Researcher: A phenylalanine sits on a helix of our target, a tetratricopeptide repeat protein from Clostridium, among other greasy side chains and a few lysines. The starting design is a 90-residue minibinder.

Target: MKNALEIDSKHFRILFNMGVFNKKLGNLDLAEEYYKKSIEENPYYPYSYLNYAVMYRAKEDYKRAIEIINKGIEENEDEGFLYYNRACFYVAINELDLALEDVLKSIELNDFFEDYMKKDEELDGIRNLEKYKKMF

Starting design: RRSRSRSRRRRRRRARLERLHRVADGEDDADFLLDVLLDAGGELLAAFLSISPEAQAEIFARIFDNPDMTPDEAEAMIREVIRESRRRRR

Predicted complex (target, then binder):
């Protein structure tokens, strides 16, 4: 039996994994419930917000996906993949300047995203922006 | 070559696109559990889905606590937890 502190420190990971498991099975309502419970247990675990938001992207409910990612960013300001995914959501709703700002932030936090975004068709909408063309 | 290899590559690519970055990929026990349950013939998956959320969480916790657990060890553990869960309900 693990001590209480050790159990608490990873219970959110167990809940997250149960969310992933149910998502893979197509049990989307239950997956959402587990992601929300993981966030309640540890608001600083960014993958719960990502997976939760991606479920709403799949429904093309980009406003809700952005709301979820915004909360994730509030608690995880240094996590570049949150900004990258919000950029993709912003492109989907034609907020191209906001999308470019988020792409730049994601690259600042993790330079992996520069080469990745250049090949990512979801971000094609920002490539005709004058600021984008001057920087890339 | 192995169809399993091609299936894992497609699954990893899809998961990467949906999450972009899987920081817990080395500890993502959901994939391991699903593979064990499906390889056991599917009846174990159905049994796993029939037990309480608490019993399911116990299985995940044991997998999480033992990252070197083999598929055979996991199957045996899963069957024991399911048997115990069903015994308590009766």
């Amino acid at each position: 039996m693990k001590n209480a502190l050790e159990i608490d420190s990873k219970h959110f990971r167990i809940l997250f994994n149960m969310g992933v498991f149910n998502k893979k099975l197509g049990n989307l309502d239950l997956a959402e419930e587990y992601y929300k419970k993981s966030i309640e247990e540890n608001p600083y675990y960014p993958y719960s917000y990502l997976n939760y938001a991606v479920m709403y992207r799949a429904k093309e409910d980009y406003k809700r996906a952005i709301e979820i990612i915004n909360k994730g960013i509030e608690e995880n300001e240094d996590e570049g993949f949150l900004y990258y995914n919000r950029a993709c959501f912003y492109v989907a709703i034609n907020e191209l300047d906001l999308a470019l700002e988020d792409v730049l932030k994601s690259i600042e936090l993790n330079d992996f995203f520069e080469d990745y975004m250049k090949k990512d068709e979801e971000l094609d909408g920002i490539r005709n922006l004058e600021k984008y063309k001057k920087m890339f | 070559r192995r169809s399993r290899s091609r299936s894992r590559r497609r699954r990893r690519r899809r998961a990467r696109l949906e999450r972009l970055h899987r920081v817990a990929d080395g500890e993502d026990d959901a994939d391991f559990l699903l593979d064990v349950l499906l390889d056991a013939g599917g009846e174990l998956l159905a049994a796993f889905l029939s037990i309480s959320p608490e019993a399911q969480a116990e299985i995940f916790a044991r997998i999480f606590d033992n990252p070197d657990m083999t598929p055979d060890e996991a199957e045996a553990m899963i069957r024991e937890v399911i048997r115990e869960s069903r015994r308590r309900r009766r």

How do they meet?

Modeller: Every structure and binding outcome here is computed, not measured. That residue, target Phe21, is surrounded by binder Ala30, Leu33, Leu34 and Leu37 from helix 2, Phe48 from helix 3 and Phe60 from helix 4. Helix 3 also covers target Leu25, while helix 4 runs over target Ile14 and Met18. The best design at any point is our template.

Researcher: What does changing binder aspartate 28 to phenylalanine, in helix 2, do?

Modeller: Predicted binding is about the same. Neither side chain makes a lasting contact with the target, so the ring adds no interface. The template stays.

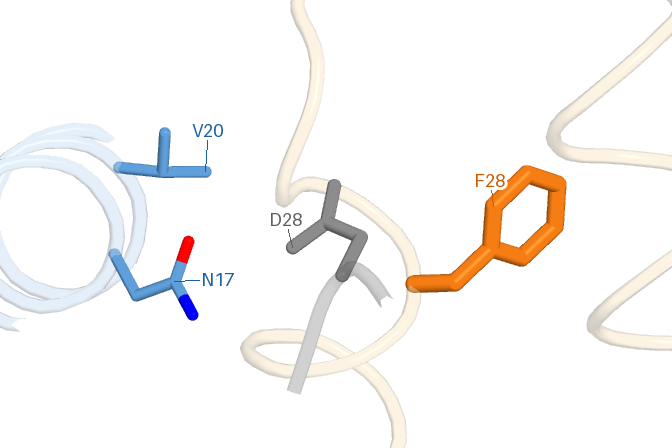
Aspartate 28 to phenylalanine near target Asn17 and Val20, with the old side chain gray, the new one orange and target residues blue. Throughout, dashed lines are the polar contacts of just the one model drawn; the discussion ignores those that don't recur across predictions.

Researcher: And glutamate 27 to leucine with phenylalanine 60 to glutamine?

Modeller: That variant is predicted to bind far more weakly, and cannot be placed reliably on the target. Binder Glu27 has no stable contact to lose here, whereas Phe60 lies against target Asn17, Met18 and Phe21. Putting a polar amide in that largely greasy spot is the likelier cause, though the substitutions come together.

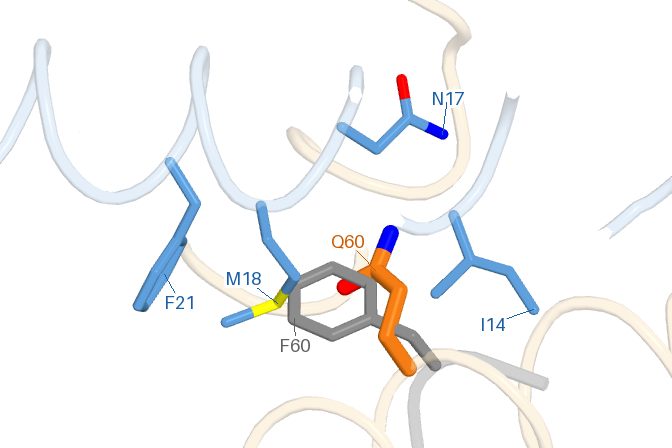
Phenylalanine 60 to glutamine, with target Ile14, Asn17, Met18 and Phe21.

Researcher: What about aspartate 31 to leucine and leucine 33 to phenylalanine, both in helix 2?

Modeller: The pair is predicted to bind much more weakly, with no dependable arrangement of the complex. Binder Asp31 loses the charge that pairs with target Lys24, and a bulkier ring replaces Leu33 against target Phe21. Either could be responsible.

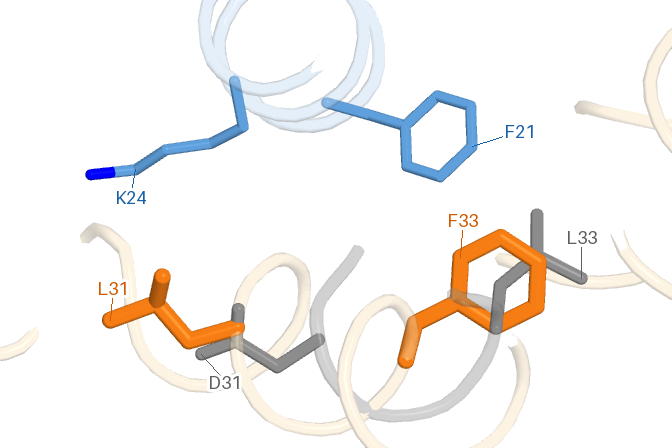
Aspartate 31 to leucine and leucine 33 to phenylalanine, with target Phe21 and Lys24.

Researcher: Take leucine 34 to glutamate, on the same helix.

Modeller: It is predicted to bind more weakly. The glutamate forms a salt bridge with target Lys24, but the leucine's contact with target Phe21 is gone. An exposed charge pair, competing with water, apparently cannot repay the lost hydrophobic cover.

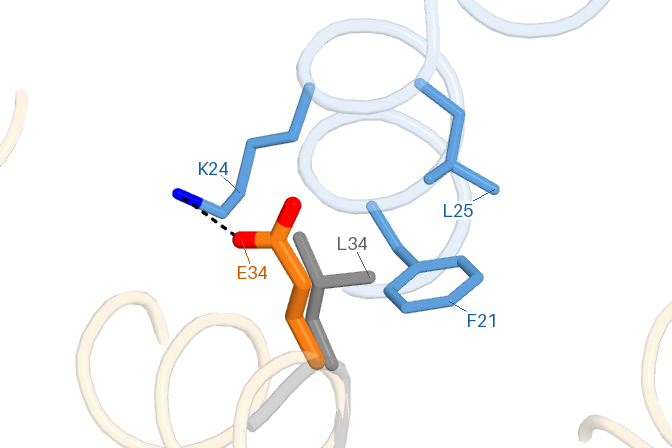
Leucine 34 to glutamate, with target Phe21, Lys24 and Leu25.

Researcher: How does glutamine 56 to isoleucine, in helix 4, fare?

Modeller: Much weaker binding is predicted. The glutamine only grazes target Met18 and Tyr34, and isoleucine settles against Met18. However, the binder moves and its Ala57 loses that same methionine. The branched side chain may win its contact by disturbing a better fit.

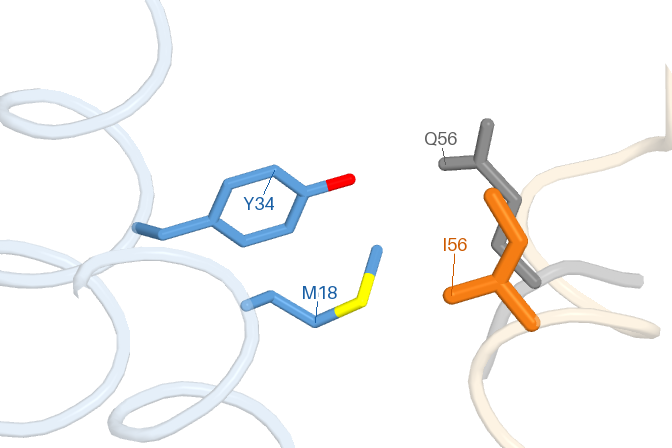
Glutamine 56 to isoleucine, with target Met18 and Tyr34.

Researcher: And aspartate 31 to alanine?

Modeller: Predicted binding is essentially unchanged, so the template stays. The binder repositions, and the salt bridge to target Lys24 gives way to a faint touch. That bridge looks dispensable, which suggests the earlier helix 2 pair suffers from added bulk at one position or both.

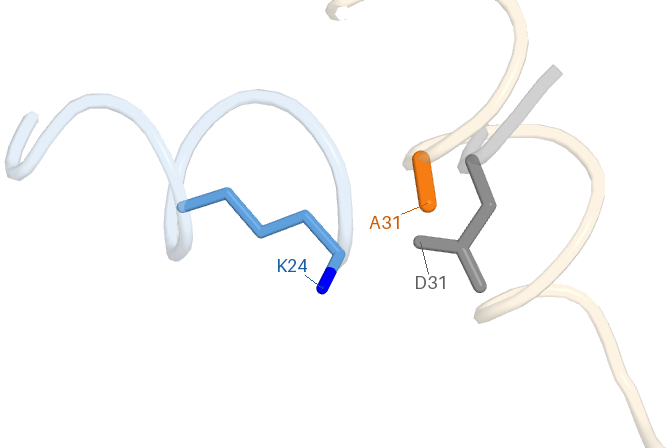
Aspartate 31 to alanine, with target Lys24.

Researcher: What comes of glutamate 27 to alanine with leucine 49 to isoleucine?

Modeller: This variant is predicted to bind about as tightly as the template, and is not kept. The binder shifts, its Ala27 meets target Val20, and the backbone of its Ala30 hydrogen-bonds to target Asn17. Isoleucine covers target Leu25 just as leucine does. The new contacts bring no net gain.

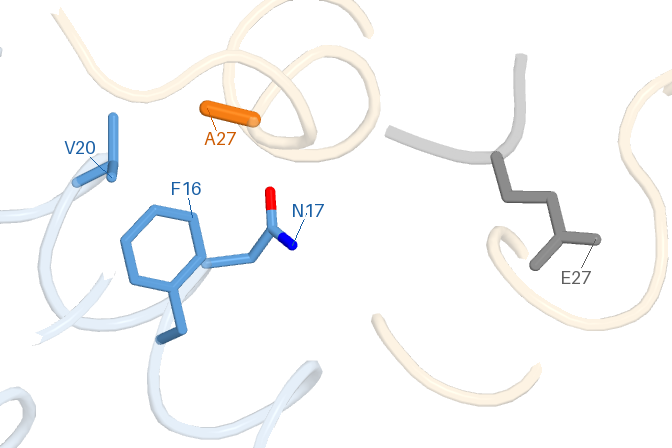
Glutamate 27 to alanine, the old binder overlaid on the new pose, with target Phe16, Asn17 and Val20.

Researcher: Consider glutamate 18 to isoleucine, in helix 1, with phenylalanine 60 to tyrosine.

Modeller: Together they are predicted to bind more weakly. The isoleucine just brushes target Phe112, where glutamate has no contact. Tyrosine keeps the phenylalanine's three partners and hydrogen-bonds to the backbone of target Asn17, while binder Asp25 gains a hydrogen bond to target Tyr45. Those contacts do not explain the decline, though burying a hydroxyl may cost more than its bond returns.

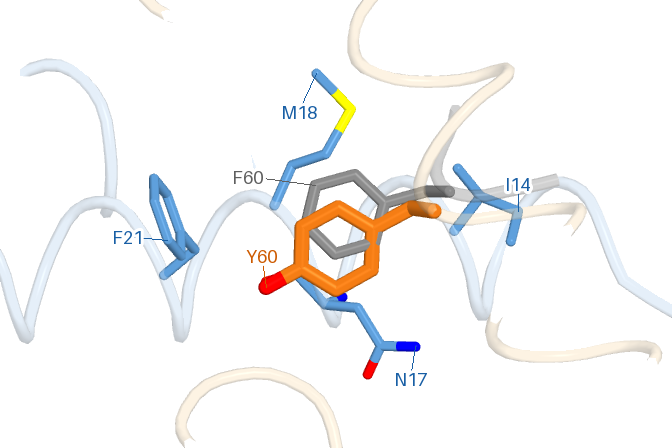
Phenylalanine 60 to tyrosine, with target Ile14, Asn17, Met18 and Phe21.

Researcher: What about phenylalanine 60 to asparagine?

Modeller: It is predicted to bind far more weakly, and no trustworthy placement emerges. This substitution stands alone, so it shows that binder Phe60 matters. A short polar side chain presumably cannot fill the space against target Asn17, Met18 and Phe21.

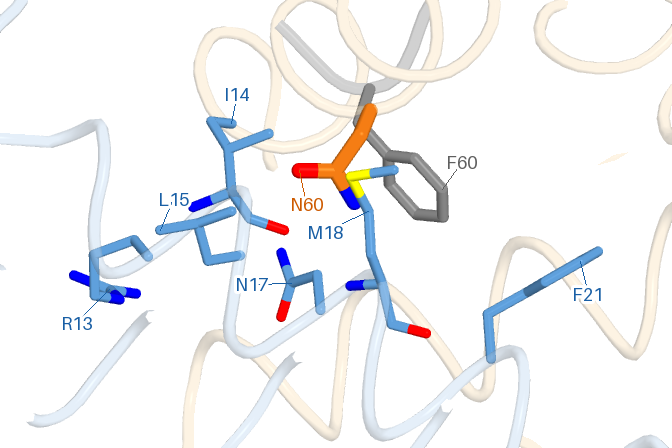
Phenylalanine 60 to asparagine, overlaid on the template's pose, with target residues including Asn17, Met18 and Phe21.

Researcher: And arginine 22 to glutamine, in the loop after helix 1?

Modeller: This one is predicted to bind more tightly and becomes the template. Arginine has no settled partner, while glutamine rests against target Tyr47 as the binder adjusts its position. The benefit could come from that contact or from removing a long, charged side chain.

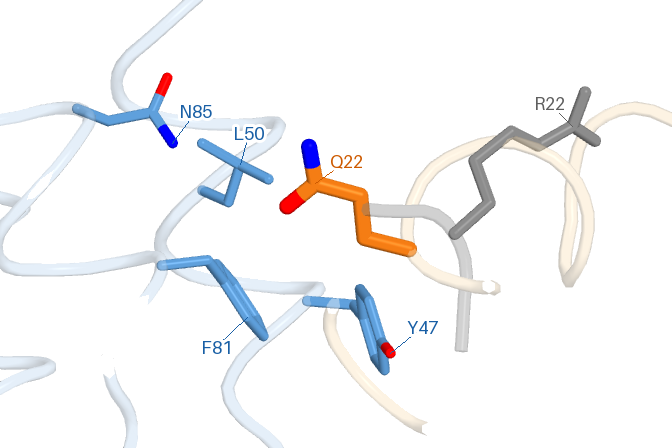
Arginine 22 to glutamine, with target Tyr47, Leu50, Phe81 and Asn85.

Researcher: On that template, what do leucine 49 to isoleucine and alanine 57 to glycine do?

Modeller: The variant is predicted to bind much more weakly. Ile49 still covers target Leu25, but Gly57 only skims target Ile14 and Met18, where alanine sits snugly against Met18. The binder moves, and its Leu20 leaves target Phe112. Since Ile49 is tolerated in the earlier pairing, suspicion falls on glycine, which removes a methyl group and tends to loosen helices.

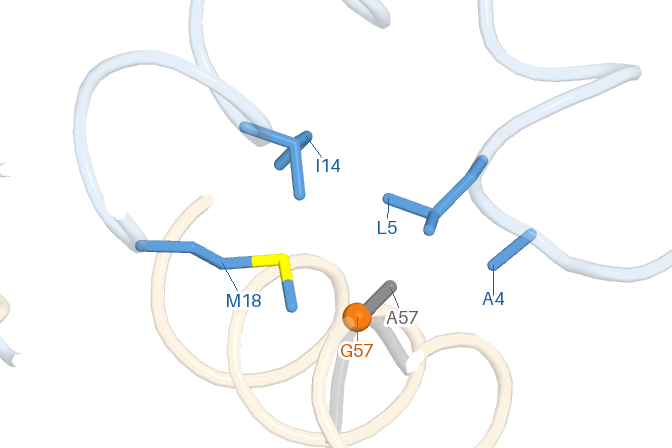
Alanine 57 to glycine, with target Ala4, Leu5, Ile14 and Met18.

Researcher: How about glutamine 22 to leucine?

Modeller: Binding is predicted to hold level, and glutamine stays. The contact with target Tyr47 disappears, while a shift brings binder Glu27 against target Val20. Unless that compensates, the earlier gain may owe more to losing arginine than to touching the tyrosine.

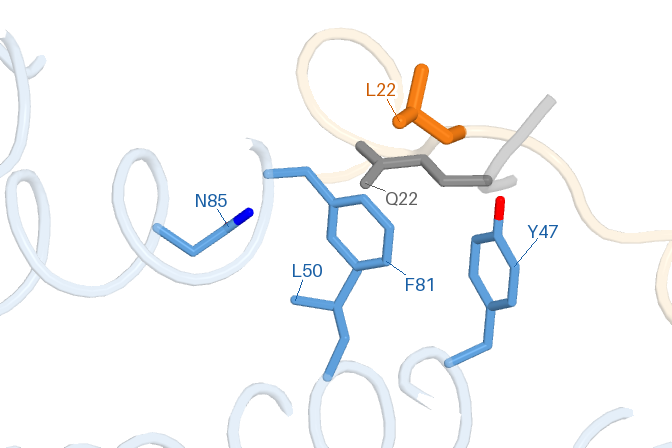
Glutamine 22 to leucine, with target Tyr47, Leu50, Phe81 and Asn85.

Researcher: And glutamate 18 to isoleucine by itself?

Modeller: The prediction is about equal to the template's, which stays. Neither residue engages the target. That points toward Tyr60 as the liability in the earlier pair, although the template now differs.

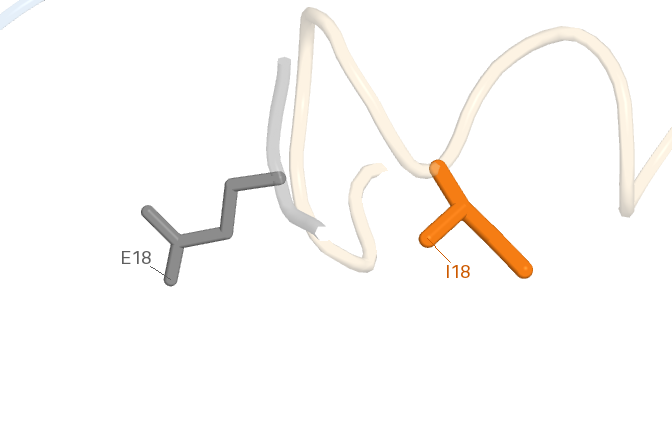
Glutamate 18 to isoleucine, the old binder overlaid on the new pose, with no target residue near enough to draw.

Researcher: What happens with glutamate 54 to arginine and phenylalanine 60 to alanine, both in helix 4?

Modeller: They are predicted to bind far more weakly, leaving the binder's placement uncertain. Binder Glu54 has no regular partner on the target, while alanine removes the whole ring that meets target Asn17, Met18 and Phe21. That fits the other losses at position 60, though the charge reversal may contribute.

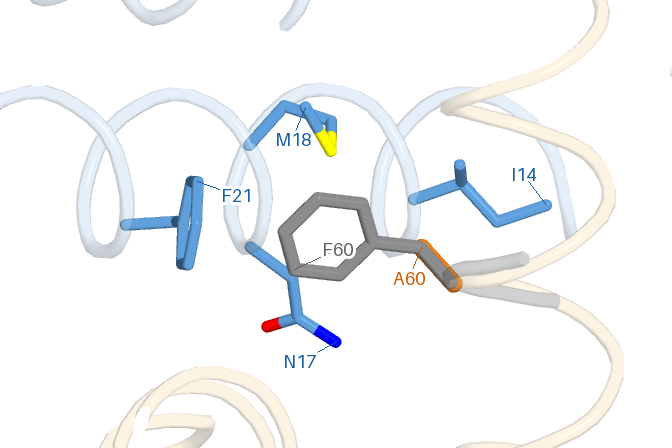
Phenylalanine 60 to alanine, with target Ile14, Asn17, Met18 and Phe21.

Researcher: Take glutamate 18 to histidine with glutamine 22 to phenylalanine.

Modeller: Predicted binding hardly differs, so neither is kept. Histidine lightly touches target Tyr116, phenylalanine gives up the contact with target Tyr47, and binder Ala24 picks up target Phe16. Position 22 seems to accept quite different uncharged residues.

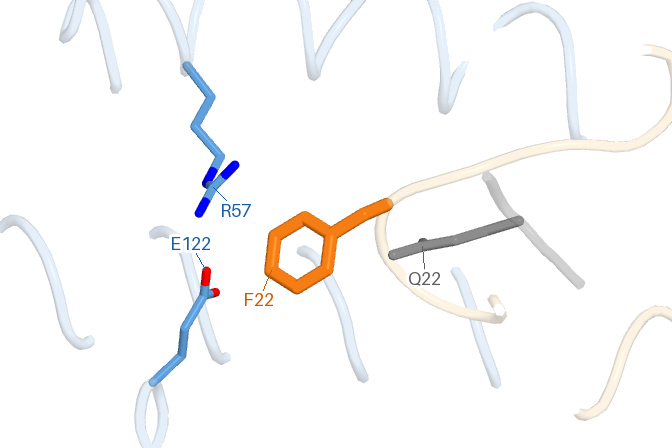
Glutamine 22 to phenylalanine, the old binder overlaid on the new pose, with target Arg57 and Glu122.

Researcher: What of aspartate 25 to glutamate, in the loop, with glutamate 54 to leucine?

Modeller: That combination is predicted to bind more weakly. Aspartate grazes target Arg13 and Tyr45, and the longer glutamate is just as tentative with target Arg13, Phe16 and Tyr47. Position 54 stays out of contact. The binder shifts and its Leu20 loses target Phe112, which may matter, but neither substitution can be singled out.

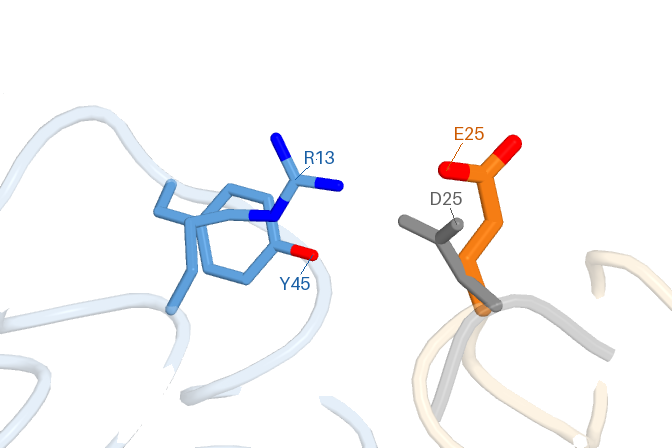
Aspartate 25 to glutamate, with target Arg13 and Tyr45.

Researcher: And glutamate 27 to lysine with alanine 57 to aspartate?

Modeller: The variant is predicted to bind far more weakly, without a credible docked arrangement. In this template binder Glu27 forms a salt bridge with target Lys24, so lysine would bring like charges together. Aspartate would press a charge against greasy target Met18, where alanine fits. Both are plausible causes.

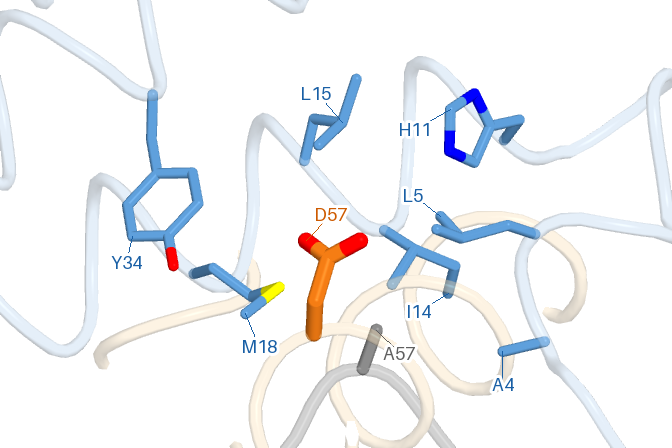
Alanine 57 to aspartate, overlaid on the template's pose, with target residues including Ile14, Met18 and Tyr34.

Researcher: What about alanine 24 to serine, in the loop, with alanine 61 to serine, in helix 4?

Modeller: This pair is predicted to bind more tightly and becomes the template. The binder resettles, and its Ser24 lies against target Tyr47, where alanine has no steady contact. Ser61 keeps alanine's contact with target Ile14 and adds a hydrogen bond to target Lys10. A small hydroxyl seems suited to this border between greasy and charged surface, but the credit cannot be divided.

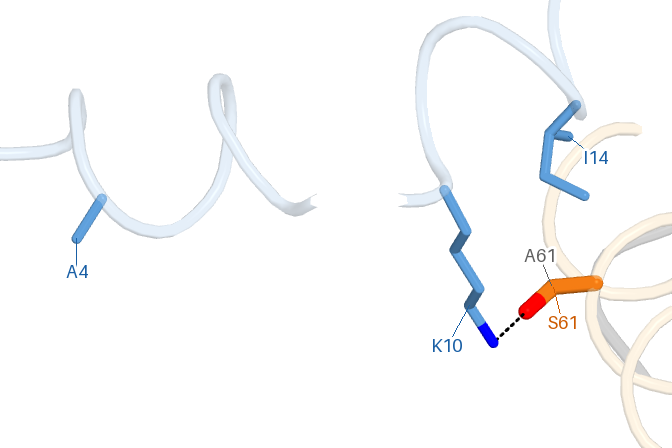
Alanine 61 to serine, with target Ala4, Lys10 and Ile14.

Researcher: Which design comes out best overall?

Modeller: That one, carrying Gln22, Ser24 and Ser61. It is predicted to bind more tightly than the start, with a confidently modelled interface.

Final design: RRSRSRSRRRRRRRARLERLHQVSDGEDDADFLLDVLLDAGGELLAAFLSISPEAQAEIFSRIFDNPDMTPDEAEAMIREVIRESRRRRR

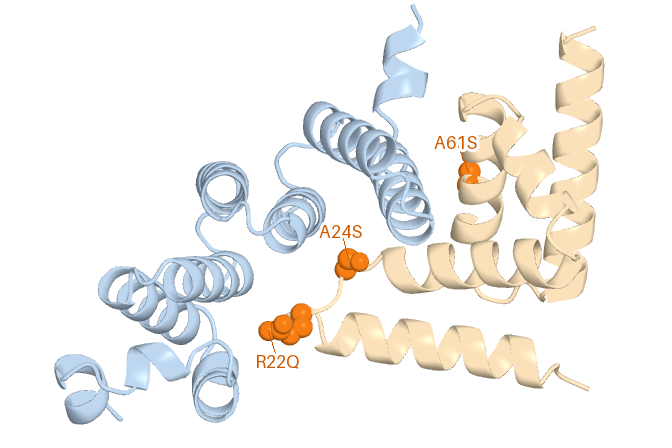
The final complex, with the target pale blue, the binder pale orange and side chains that differ from the start as orange spheres.

Researcher: So what does this target want from a binder?

Modeller: The predictions favor hydrophobic cover for target Phe21, Met18, Ile14 and Leu25. On the binder, that means phenylalanine at 60, leucine at 34 and a small alanine at 57, supported by Ala30, Leu33, Leu37, Phe48 and Phe64, with Leu45 and Leu49 over target Leu25.

Around the rim, they favor an uncharged residue at binder position 22 and the serines at 24 and 61 taken together. Binder Asp25 pairs with target Arg13, Asp65 with target Lys10, and Glu27 and Asp31 with target Lys24, though the Asp31 bridge appears optional.

They argue against shrinking binder Phe60 or making it polar, trading core contact for a salt bridge, and putting isoleucine at 56. With less certainty, they also disfavor glycine or a charge at 57 and added bulk at 31 and 33 together.